Engineer: The target is Acyl-CoA from unclassified Bacteroidota, possibly just one domain of it: MLNDRQILFGGNILKWMDEVAYITATRLLKQGVVTISVGNINFIKPFGLGDIIELIGNVTKIGSVKVEVSVMAYRESTETGLKEKAACAKFCFAAVDELNVPKRIDMNKIESQ

The starting nanobody, numbered sequentially along its chain: QVQLVESGGGLVQAGGSLRLSCAASGSFGIVLLVGWYRQAPGKQRELVATIFNDGDTNYADSVKGRFTISRDNAKNTVYLQMNSLKPEDTAVYYCRHLVYRGGRNYDYWGQGTQVTVSS

Co-folded model of the target and the binder:
Amino acid sequence: MLNDRQILFGGNILKWMDEVAYITATRLLKQGVVTISVGNINFIKPFGLGDIIELIGNVTKIGSVKVEVSVMAYRESTETGLKEKAACAKFCFAAVDELNVPKRIDMNKIESQ
Amino acid sequence: QVQLVESGGGLVQAGGSLRLSCAASGSFGIVLLVGWYRQAPGKQRELVATIFNDGDTNYADSVKGRFTISRDNAKNTVYLQMNSLKPEDTAVYYCRHLVYRGGRNYDYWGQGTQVTVSS
């Protein structure tokens, strides 16, 4: 979704970053997670019509029930391939069971990728 | 690559104590957690204790109150203090480091150290 200047709304980018963070966390944990908080949000550059958006999630911290994922969003020119950092945020998730009840992370499910 | 060296195993009488060490070298990513596992003859390997990089810890019910996991970041070493040892604690103990690098998980395991508890 773009605003009246054909610039993607920050809320739409955050939604996609949250989805990437969720995928990153579930691939690590092999368990369900729910978002607890989002922090350190920085919108560095706007995304425009025709830009390629690349979202990269990295696990930065883990505890017995929580995981933090840092997501970096890049914009890439389709003509030059120039890729530059455009947004970042940090997502905190809690591990949950299939009823969304908090659950300790099961270390036996965590495998090498 | 990460290399792990466990030490501190041995023979001890029931009720005694041992302290295992796991020294890591060559790490090139974020160490997310360190786990101690054990495997007794004829049994599957089981998780004993975990220390996460946020400082939180978990223990198997069979060792709660007797074992303590701790970390010395300056020495890049994780310890397992084992008190009130029982014959059923007899096993080979393995150190596991889960490392996150470049969007991927890498598991590193030590070669193991034997702990034998005599009655």

Analyst: Every structure and outcome here is computed, and none rests on a measured affinity.

Engineer: The first step is p.Leu32Phe/p.Tyr100Phe/p.Arg104Val. In the binder, CDR1's Leu32 contacts target Leu28, Val59 and Ile62, while CDR3's Tyr100 lies against target Asn58 and Val59 and its Arg104 grazes target Gln113. Is this a predicted gain in affinity?

Analyst: No, predicted affinity falls sharply, and the starting design remains the current lead. No reliable pose emerges, so contacts cannot say which mutation is responsible.

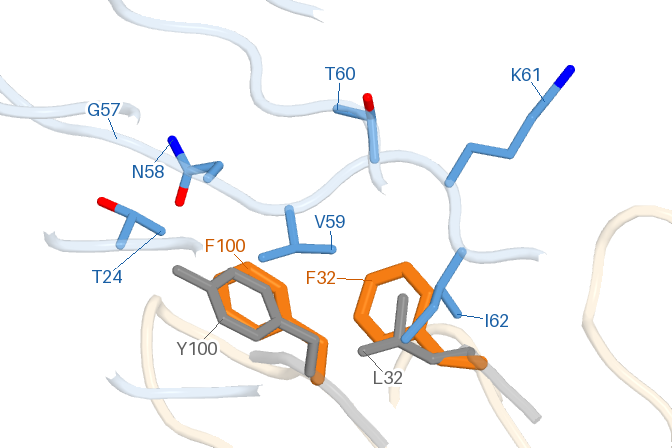
p.Tyr100Phe and p.Leu32Phe near target Asn58, Val59 and Ile62, with old side chains gray, new ones orange and target residues blue. Only one of the repeated predictions is pictured each time, with dashes for its possible hydrogen bonds; only those that persist from model to model count as bonds in the text.

Engineer: CDR3's Tyr106 only brushes target Ser112. Would p.Tyr106Leu be a gain or a loss?

Analyst: A predicted gain, and it becomes the current lead. Leucine also just brushes Ser112, while binder Ile30 now reaches target Thr60. The benefit may be indirect, through how the loops settle.

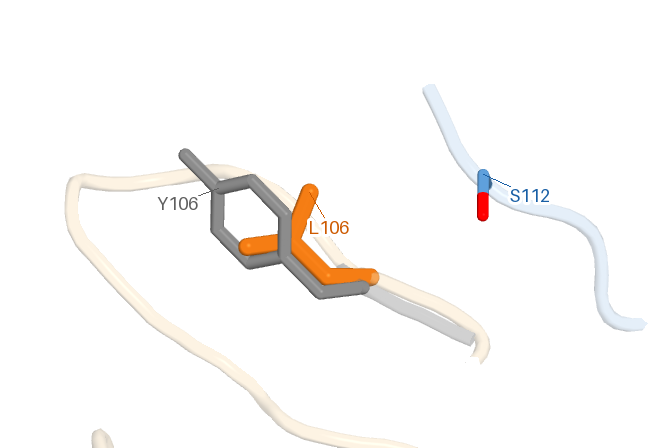
p.Tyr106Leu beside target Ser112.

Engineer: CDR3's Asn105 contacts target Leu28 and hydrogen-bonds to target Gln113 and the Glu111 backbone. Is the binder worse after p.Asn105Tyr?

Analyst: Yes, it is predicted to bind worse, so Asn105 stays. Tyrosine reaches target Val59 and bonds to its backbone, but gives up the Glu111 bond. Binder Tyr100 loses Val59, suggesting that the tyrosines compete for that spot.

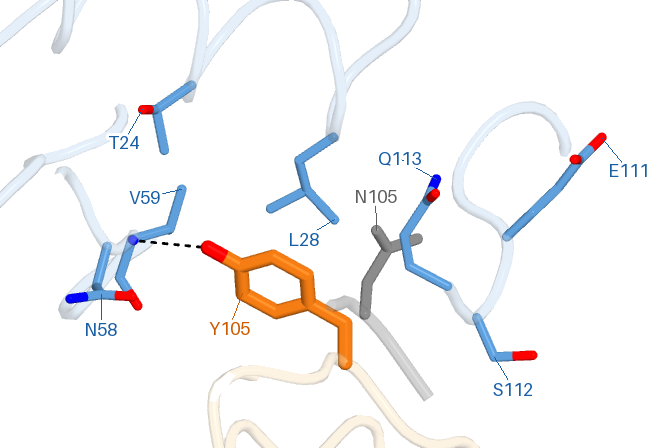
p.Asn105Tyr among target Leu28, Val59, Glu111 and Gln113.

Engineer: CDR2's Phe52 covers target Ile62, Gly63, Ser64 and Met107. Is p.Phe52Leu worth synthesizing for tighter binding?

Analyst: No, it is expected to bind worse. Leucine misses Ile62, and binder Asn53 and Asp54 lose bonds to the target backbone at Thr60 and Ile62. The ring probably helps seat CDR2.

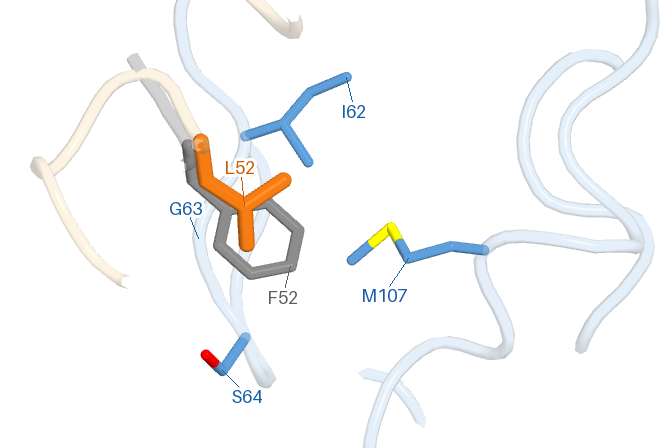
p.Phe52Leu near target Ile62, Gly63, Ser64 and Met107.

Engineer: Next is p.Asp54Asn/p.Tyr100Leu/p.Asn105Tyr. CDR2's Asp54 lies along target Lys61 to Gly63, Tyr100 contacts target Asn58 and Val59 and bonds to the Gly57 backbone, and Asn105 is as before. Does affinity increase?

Analyst: Yes, predicted affinity improves greatly, and all three enter the current lead. Asn54 keeps the aspartate's contacts, Leu100 touches only target Asn58, and Tyr105 rests on target Leu28 and Val59, bonding to the Val59 backbone. Since Tyr105 alone was unfavorable, shrinking residue 100 may make room for it, though Asn54 could also contribute.

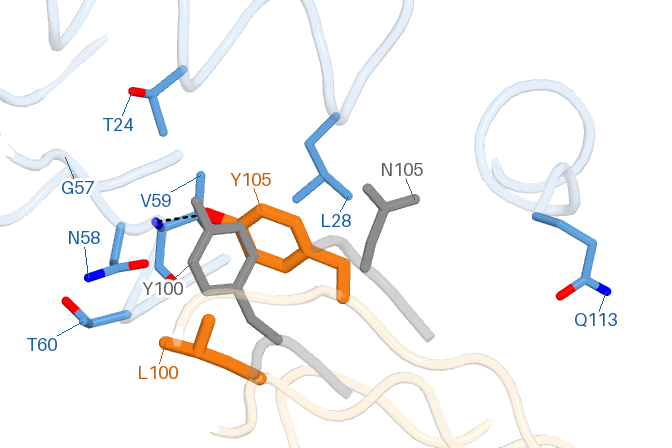
p.Asn105Tyr and p.Tyr100Leu near target Leu28, Asn58 and Val59.

Engineer: Asn54 follows target Lys61 to Gly63, pairing backbones with Ile62. Would p.Asn54Trp help or hurt?

Analyst: Neither, by prediction, so Asn54 stays. Tryptophan keeps the pairing and extends to target Lys66, Val67, Glu68 and Cys92, but binder Leu32 and Asn53 lose contacts, perhaps cancelling any benefit.

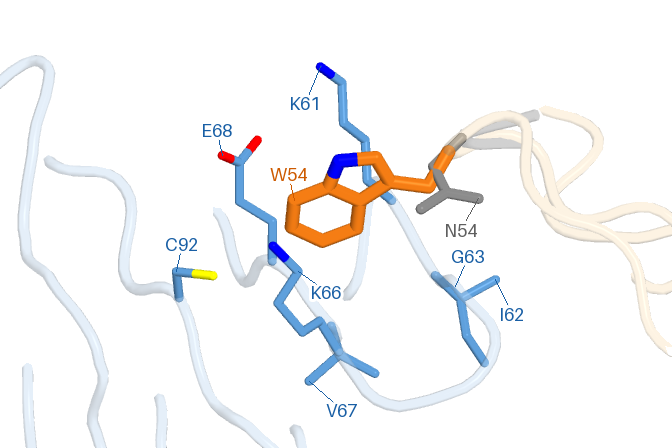
p.Asn54Trp near target Lys61, Ile62, Lys66 and Glu68.

Engineer: CDR3's Asp107 sits loosely by target Ile110, Glu111 and Ser112. Does p.Asp107Val make a worse binder than the current lead?

Analyst: No, it is predicted to bind better and is carried forward. Valine packs against Glu111, its backbone bonds to Ser112, and framework Tyr37 gains a hydrogen bond to target Asn108. Removing a negative charge beside a glutamate plausibly lets the loop settle closer.

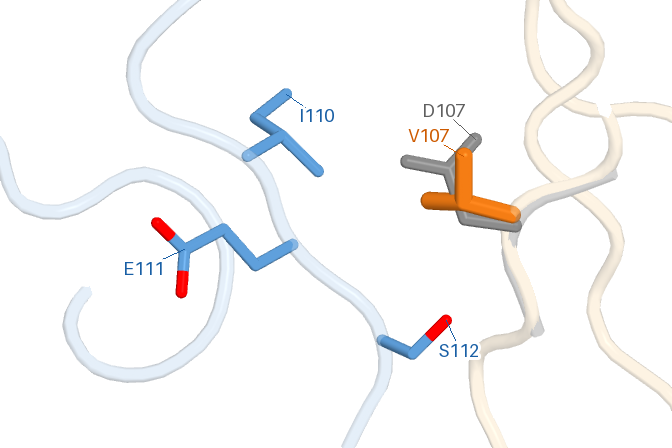
p.Asp107Val beside target Ile110, Glu111 and Ser112.

Engineer: Consider p.Asn54Asp/p.Leu100Ser/p.Tyr105Arg. Asn54 lines target Lys61 to Gly63, Leu100 touches target Asn58, and Tyr105 spans target Leu28, Val59 and Gln113. Is it worth making?

Analyst: No, predicted binding is far worse. Asp54 keeps the same contacts and Ser100 bonds to target Asn58 and Val59, but Arg105 retains only Leu28. Losing the tyrosine's bridge is a likely cause, though it is not isolated here.

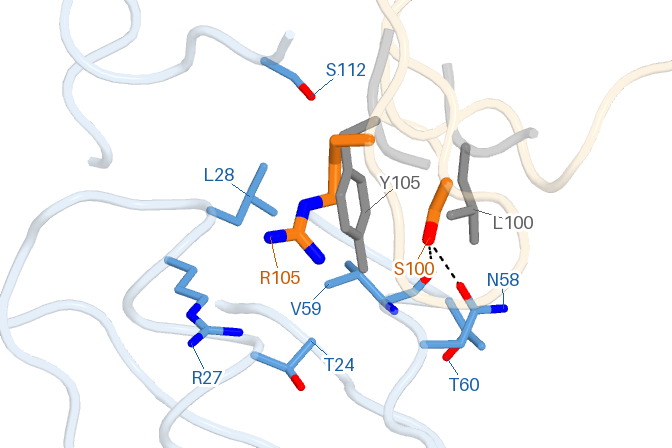
p.Tyr105Arg and p.Leu100Ser near target Leu28, Asn58 and Val59.

Engineer: CDR1's Val34 hardly reaches target Met107, and Asn54 and Tyr105 sit as before. Does p.Val34Ile/p.Asn54Tyr/p.Tyr105Trp raise affinity?

Analyst: No, it lowers predicted affinity. Ile34 has no stable contact, Tyr54 adds target Lys66, and Trp105 shifts toward target Arg27, Glu111 and Ser112. Its departure from Val59 may matter, but the mutations cannot be separated.

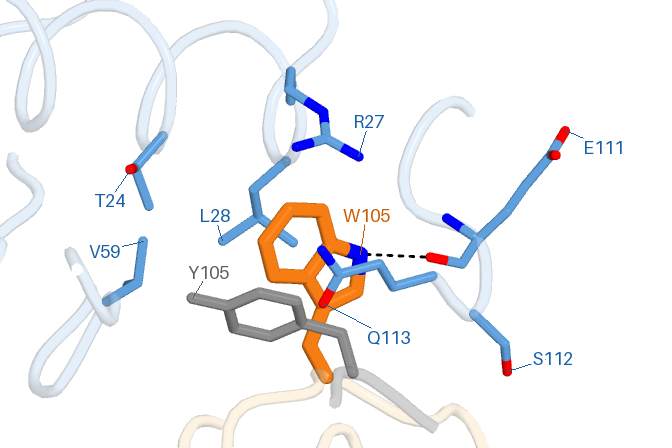
p.Tyr105Trp among target Arg27, Leu28, Val59 and Gln113.

Engineer: Phe52 now rests on target Ile62 to Ser64. Is p.Phe52Asn a gain or a loss?

Analyst: A large predicted loss. Asparagine bonds to the Ile62 backbone but gives up the ring's packing, and binder Leu33 and Thr50 lose target Ile62 and Met107, respectively. A small polar group apparently cannot replace that nonpolar surface.

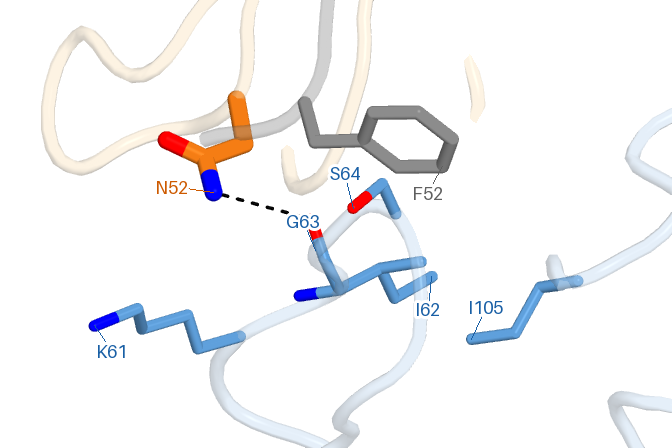
p.Phe52Asn near target Ile62, Gly63 and Ser64.

Engineer: Tyr105 touches target Leu28, Val59 and Gln113, with hydrogen bonds to the Val59 and Gln113 backbones. Is the binder worse after p.Tyr105Phe?

Analyst: Yes, it is modelled to bind worse. Phenylalanine keeps the packing and the Gln113 pairing but loses the Val59 bond. Only the hydroxyl is removed, which suggests that bond matters.

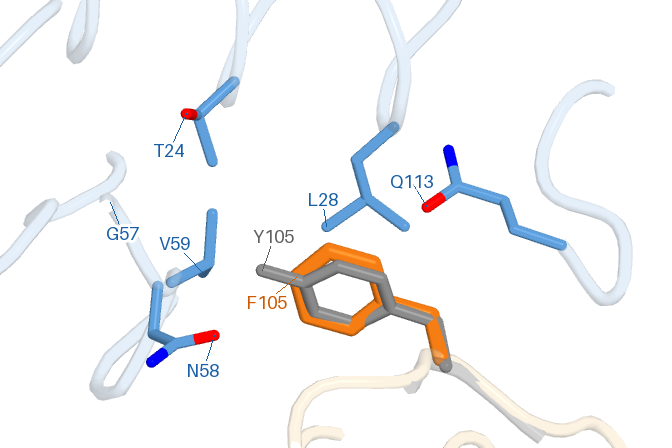
p.Tyr105Phe near target Leu28, Val59 and Gln113.

Engineer: Take p.Phe52Tyr/p.Asn53Gln/p.Tyr105Ser. CDR2's Asn53 touches target Lys61 and bonds to the Thr60 and Ile62 backbone, with Phe52 and Tyr105 placed as before. Should it be synthesized?

Analyst: No, it is expected to bind far worse. Tyr52 trades target Ile62 for Ile105, Gln53 loses the Thr60 bond, and Ser105 keeps only Gln113. Both CDR2 and CDR3 seem to loosen, so no single mutation takes the blame.

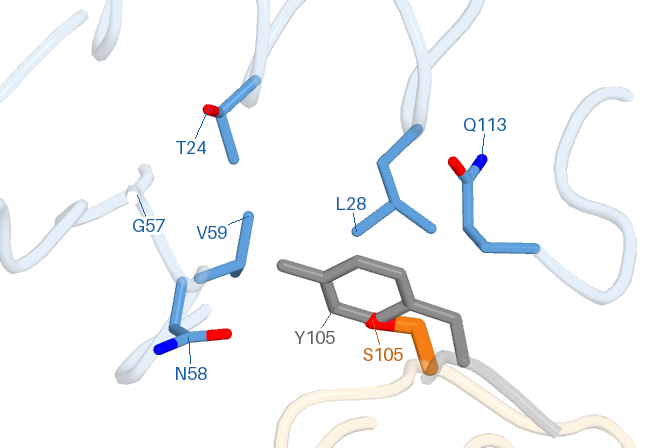
p.Tyr105Ser near target Leu28, Val59 and Gln113.

Engineer: With Tyr105 bridging target Leu28, Val59 and Gln113, is p.Tyr105Gln a gain-of-affinity mutation?

Analyst: No, computed affinity drops steeply. Glutamine touches Leu28 and hydrogen-bonds to Gln113, but leaves Val59. That extra polar bond apparently cannot replace the ring and its hydroxyl.

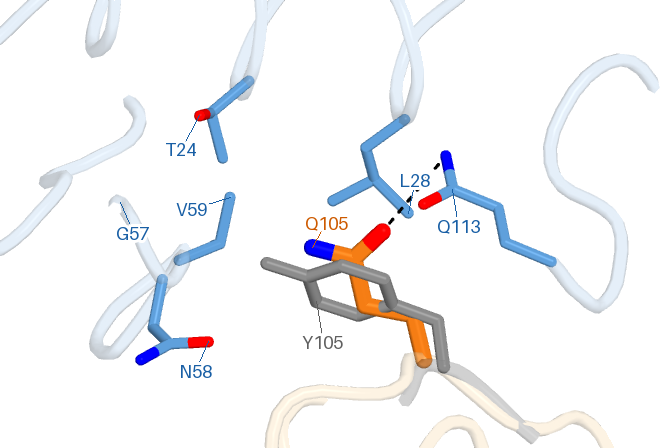
p.Tyr105Gln near target Leu28, Val59 and Gln113.

Engineer: Leu100 contacts just target Asn58. Would p.Leu100Ser be a gain or a loss?

Analyst: Neither in the prediction, and Leu100 stays. Serine merely grazes target Val59, so leucine's packing seems dispensable. This also points toward Arg105 or Asp54 in the earlier loss that included Ser100.

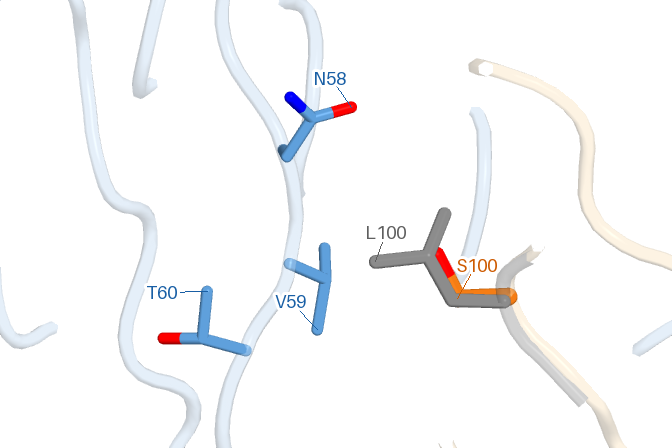
p.Leu100Ser near target Asn58, Val59 and Thr60.

Engineer: CDR2's Thr50 touches target Met107, Tyr105 forms its bridge, and Val107 meets target Glu111 and Ser112. Is the binder worse after p.Thr50Ile/p.Tyr105Leu/p.Val107Ile?

Analyst: Yes, predicted binding is much worse. The complex has no trustworthy arrangement, so contacts offer no explanation.

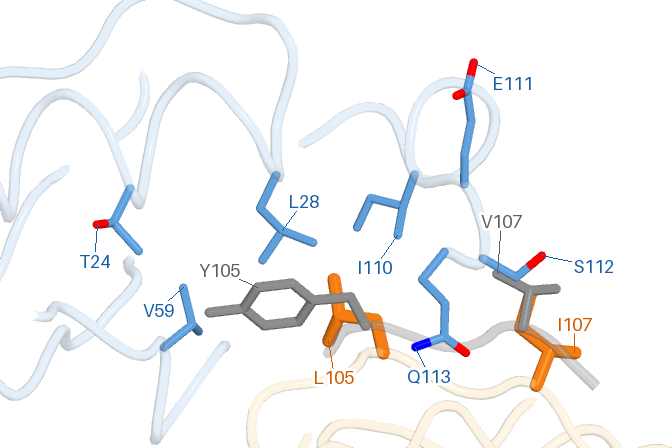
p.Tyr105Leu and p.Val107Ile near target Leu28, Val59 and Glu111.

Engineer: Now p.Asn53Tyr/p.Asn58Asp/p.Arg96Lys. Asn53 bonds to target Thr60 and Ile62, binder Asn58 in CDR2 touches target Arg104, and CDR3's Arg96 bonds to the target backbone at Met107 and Ile110. Is it worth making?

Analyst: No, the prediction is weaker binding. Asp58 forms a salt bridge with target Arg104 and Lys96 keeps arginine's contacts, but Tyr53 loses the Thr60 bond and binder Asn54 unpairs from Ile62. Disturbing CDR2's backbone contacts may outweigh the new charge pair.

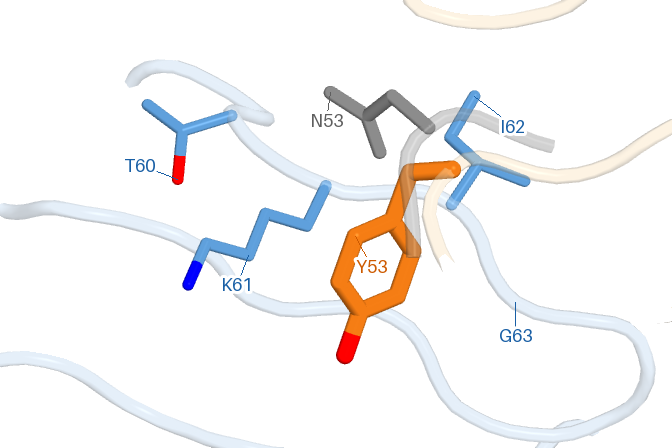
p.Asn53Tyr along target Thr60 to Gly63.

Engineer: Asn54 pairs with target Ile62, Tyr105 bridges target Leu28, Val59 and Gln113, and Val107 meets target Glu111. Does restoring the starting residues with p.Asn54Asp/p.Tyr105Asn/p.Val107Asp improve affinity?

Analyst: No, predicted affinity is far lower. Asp54 slips toward target Gly63 and Ser64, Asn105 holds only Leu28, and Asp107 scarcely reaches Ser112. Leu100 remains, so it seems unable to sustain the earlier gains without these partners.

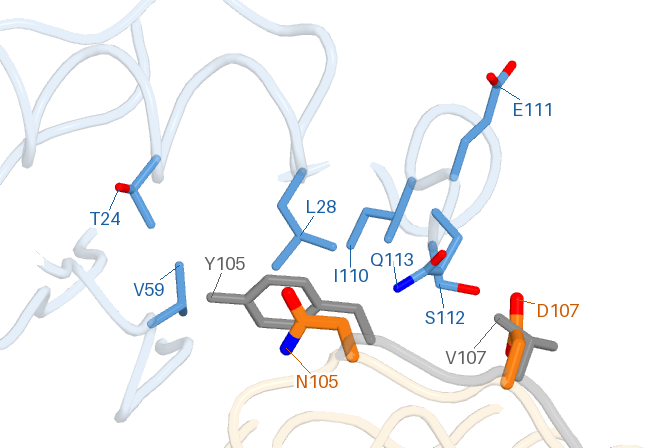
p.Tyr105Asn and p.Val107Asp near target Leu28, Val59 and Ser112.

Engineer: What about p.Tyr105Leu alone, replacing the ring against target Leu28, Val59 and Gln113: gain or loss?

Analyst: A predicted loss. Leucine keeps Leu28 and Gln113 but neither touches nor bonds to Val59. Being nonpolar appears insufficient without tyrosine's reach and hydroxyl.

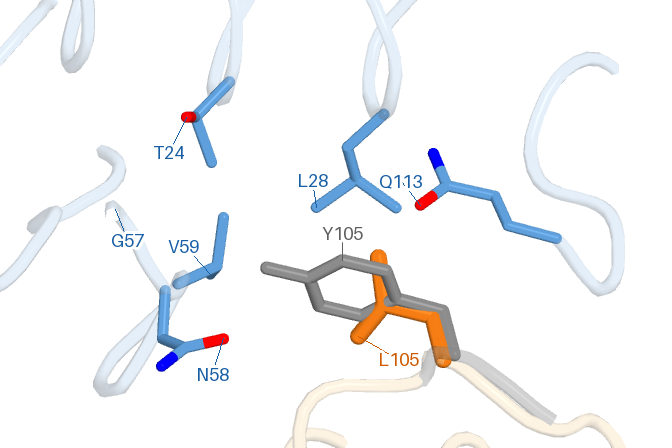
p.Tyr105Leu near target Leu28, Val59 and Gln113.

Engineer: CDR2's Asp56 sits against target Gly63 and Ser64, bonding to the serine's side chain and backbone. Is the binder worse after p.Asp56Leu?

Analyst: Yes, far worse by prediction. Leucine cannot accept those hydrogen bonds and makes only glancing contact with Ser64. Binder Asn53 and Asn54 also lose contacts, suggesting that aspartate anchors the loop.

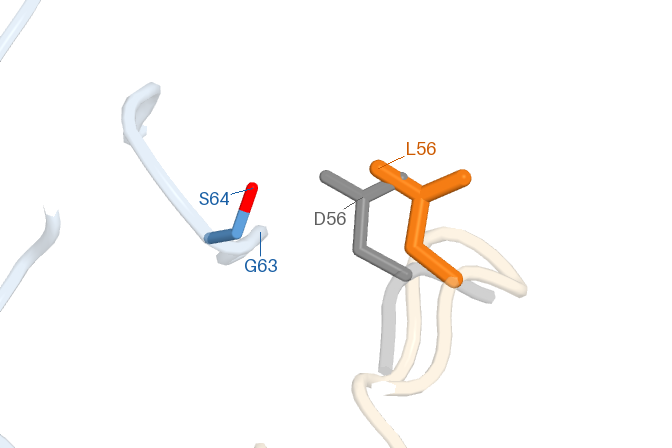
p.Asp56Leu beside target Gly63 and Ser64.

Engineer: Which design is best overall?

Analyst: The current lead, p.Asp54Asn/p.Tyr100Leu/p.Asn105Tyr/p.Tyr106Leu/p.Asp107Val, has a confidently modelled interface and is predicted to bind far better than the start: QVQLVESGGGLVQAGGSLRLSCAASGSFGIVLLVGWYRQAPGKQRELVATIFNNGDTNYADSVKGRFTISRDNAKNTVYLQMNSLKPEDTAVYYCRHLVLRGGRYLVYWGQGTQVTVSS

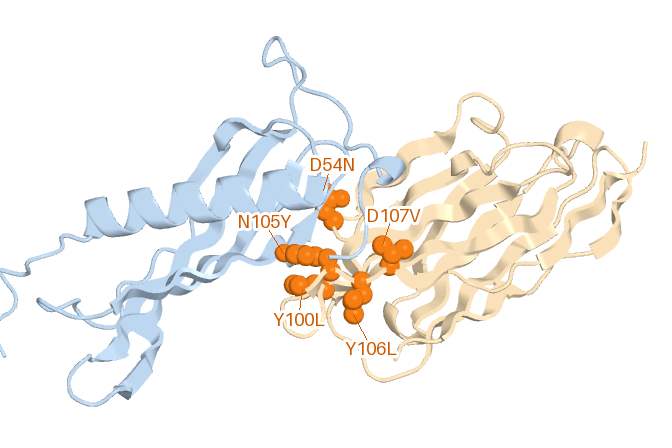
The final complex, with the target pale blue, the binder pale orange and side chains that differ from the start as orange spheres.

Engineer: What does this target want from a binder?

Analyst: The predictions favor a close fit along target Thr60 to Ser64, with phenylalanine at binder position 52 for packing and aspartate at 56 for hydrogen bonds. Asn53 bonds to the same stretch, although it was never changed alone, and position 54 tolerates tryptophan.

In CDR3, they favor tyrosine at 105, with its ring on target Leu28 and Val59 and its hydroxyl bonded to the Val59 backbone, provided its partners suit it: leucine or serine at 100, alongside Asn54. They also prefer leucine over tyrosine at 106, and valine over aspartate at 107, beside target Glu111. Binder Leu33, Tyr37, Leu47, Thr50 and Arg96 surround target Met107, but their individual importance is untested.

The predictions argue against shrinking Phe52, making Asp56 nonpolar, replacing Tyr105 once it is established, or adding it while Tyr100 and Asp54 remain. Extra contact alone does not ensure better predicted binding.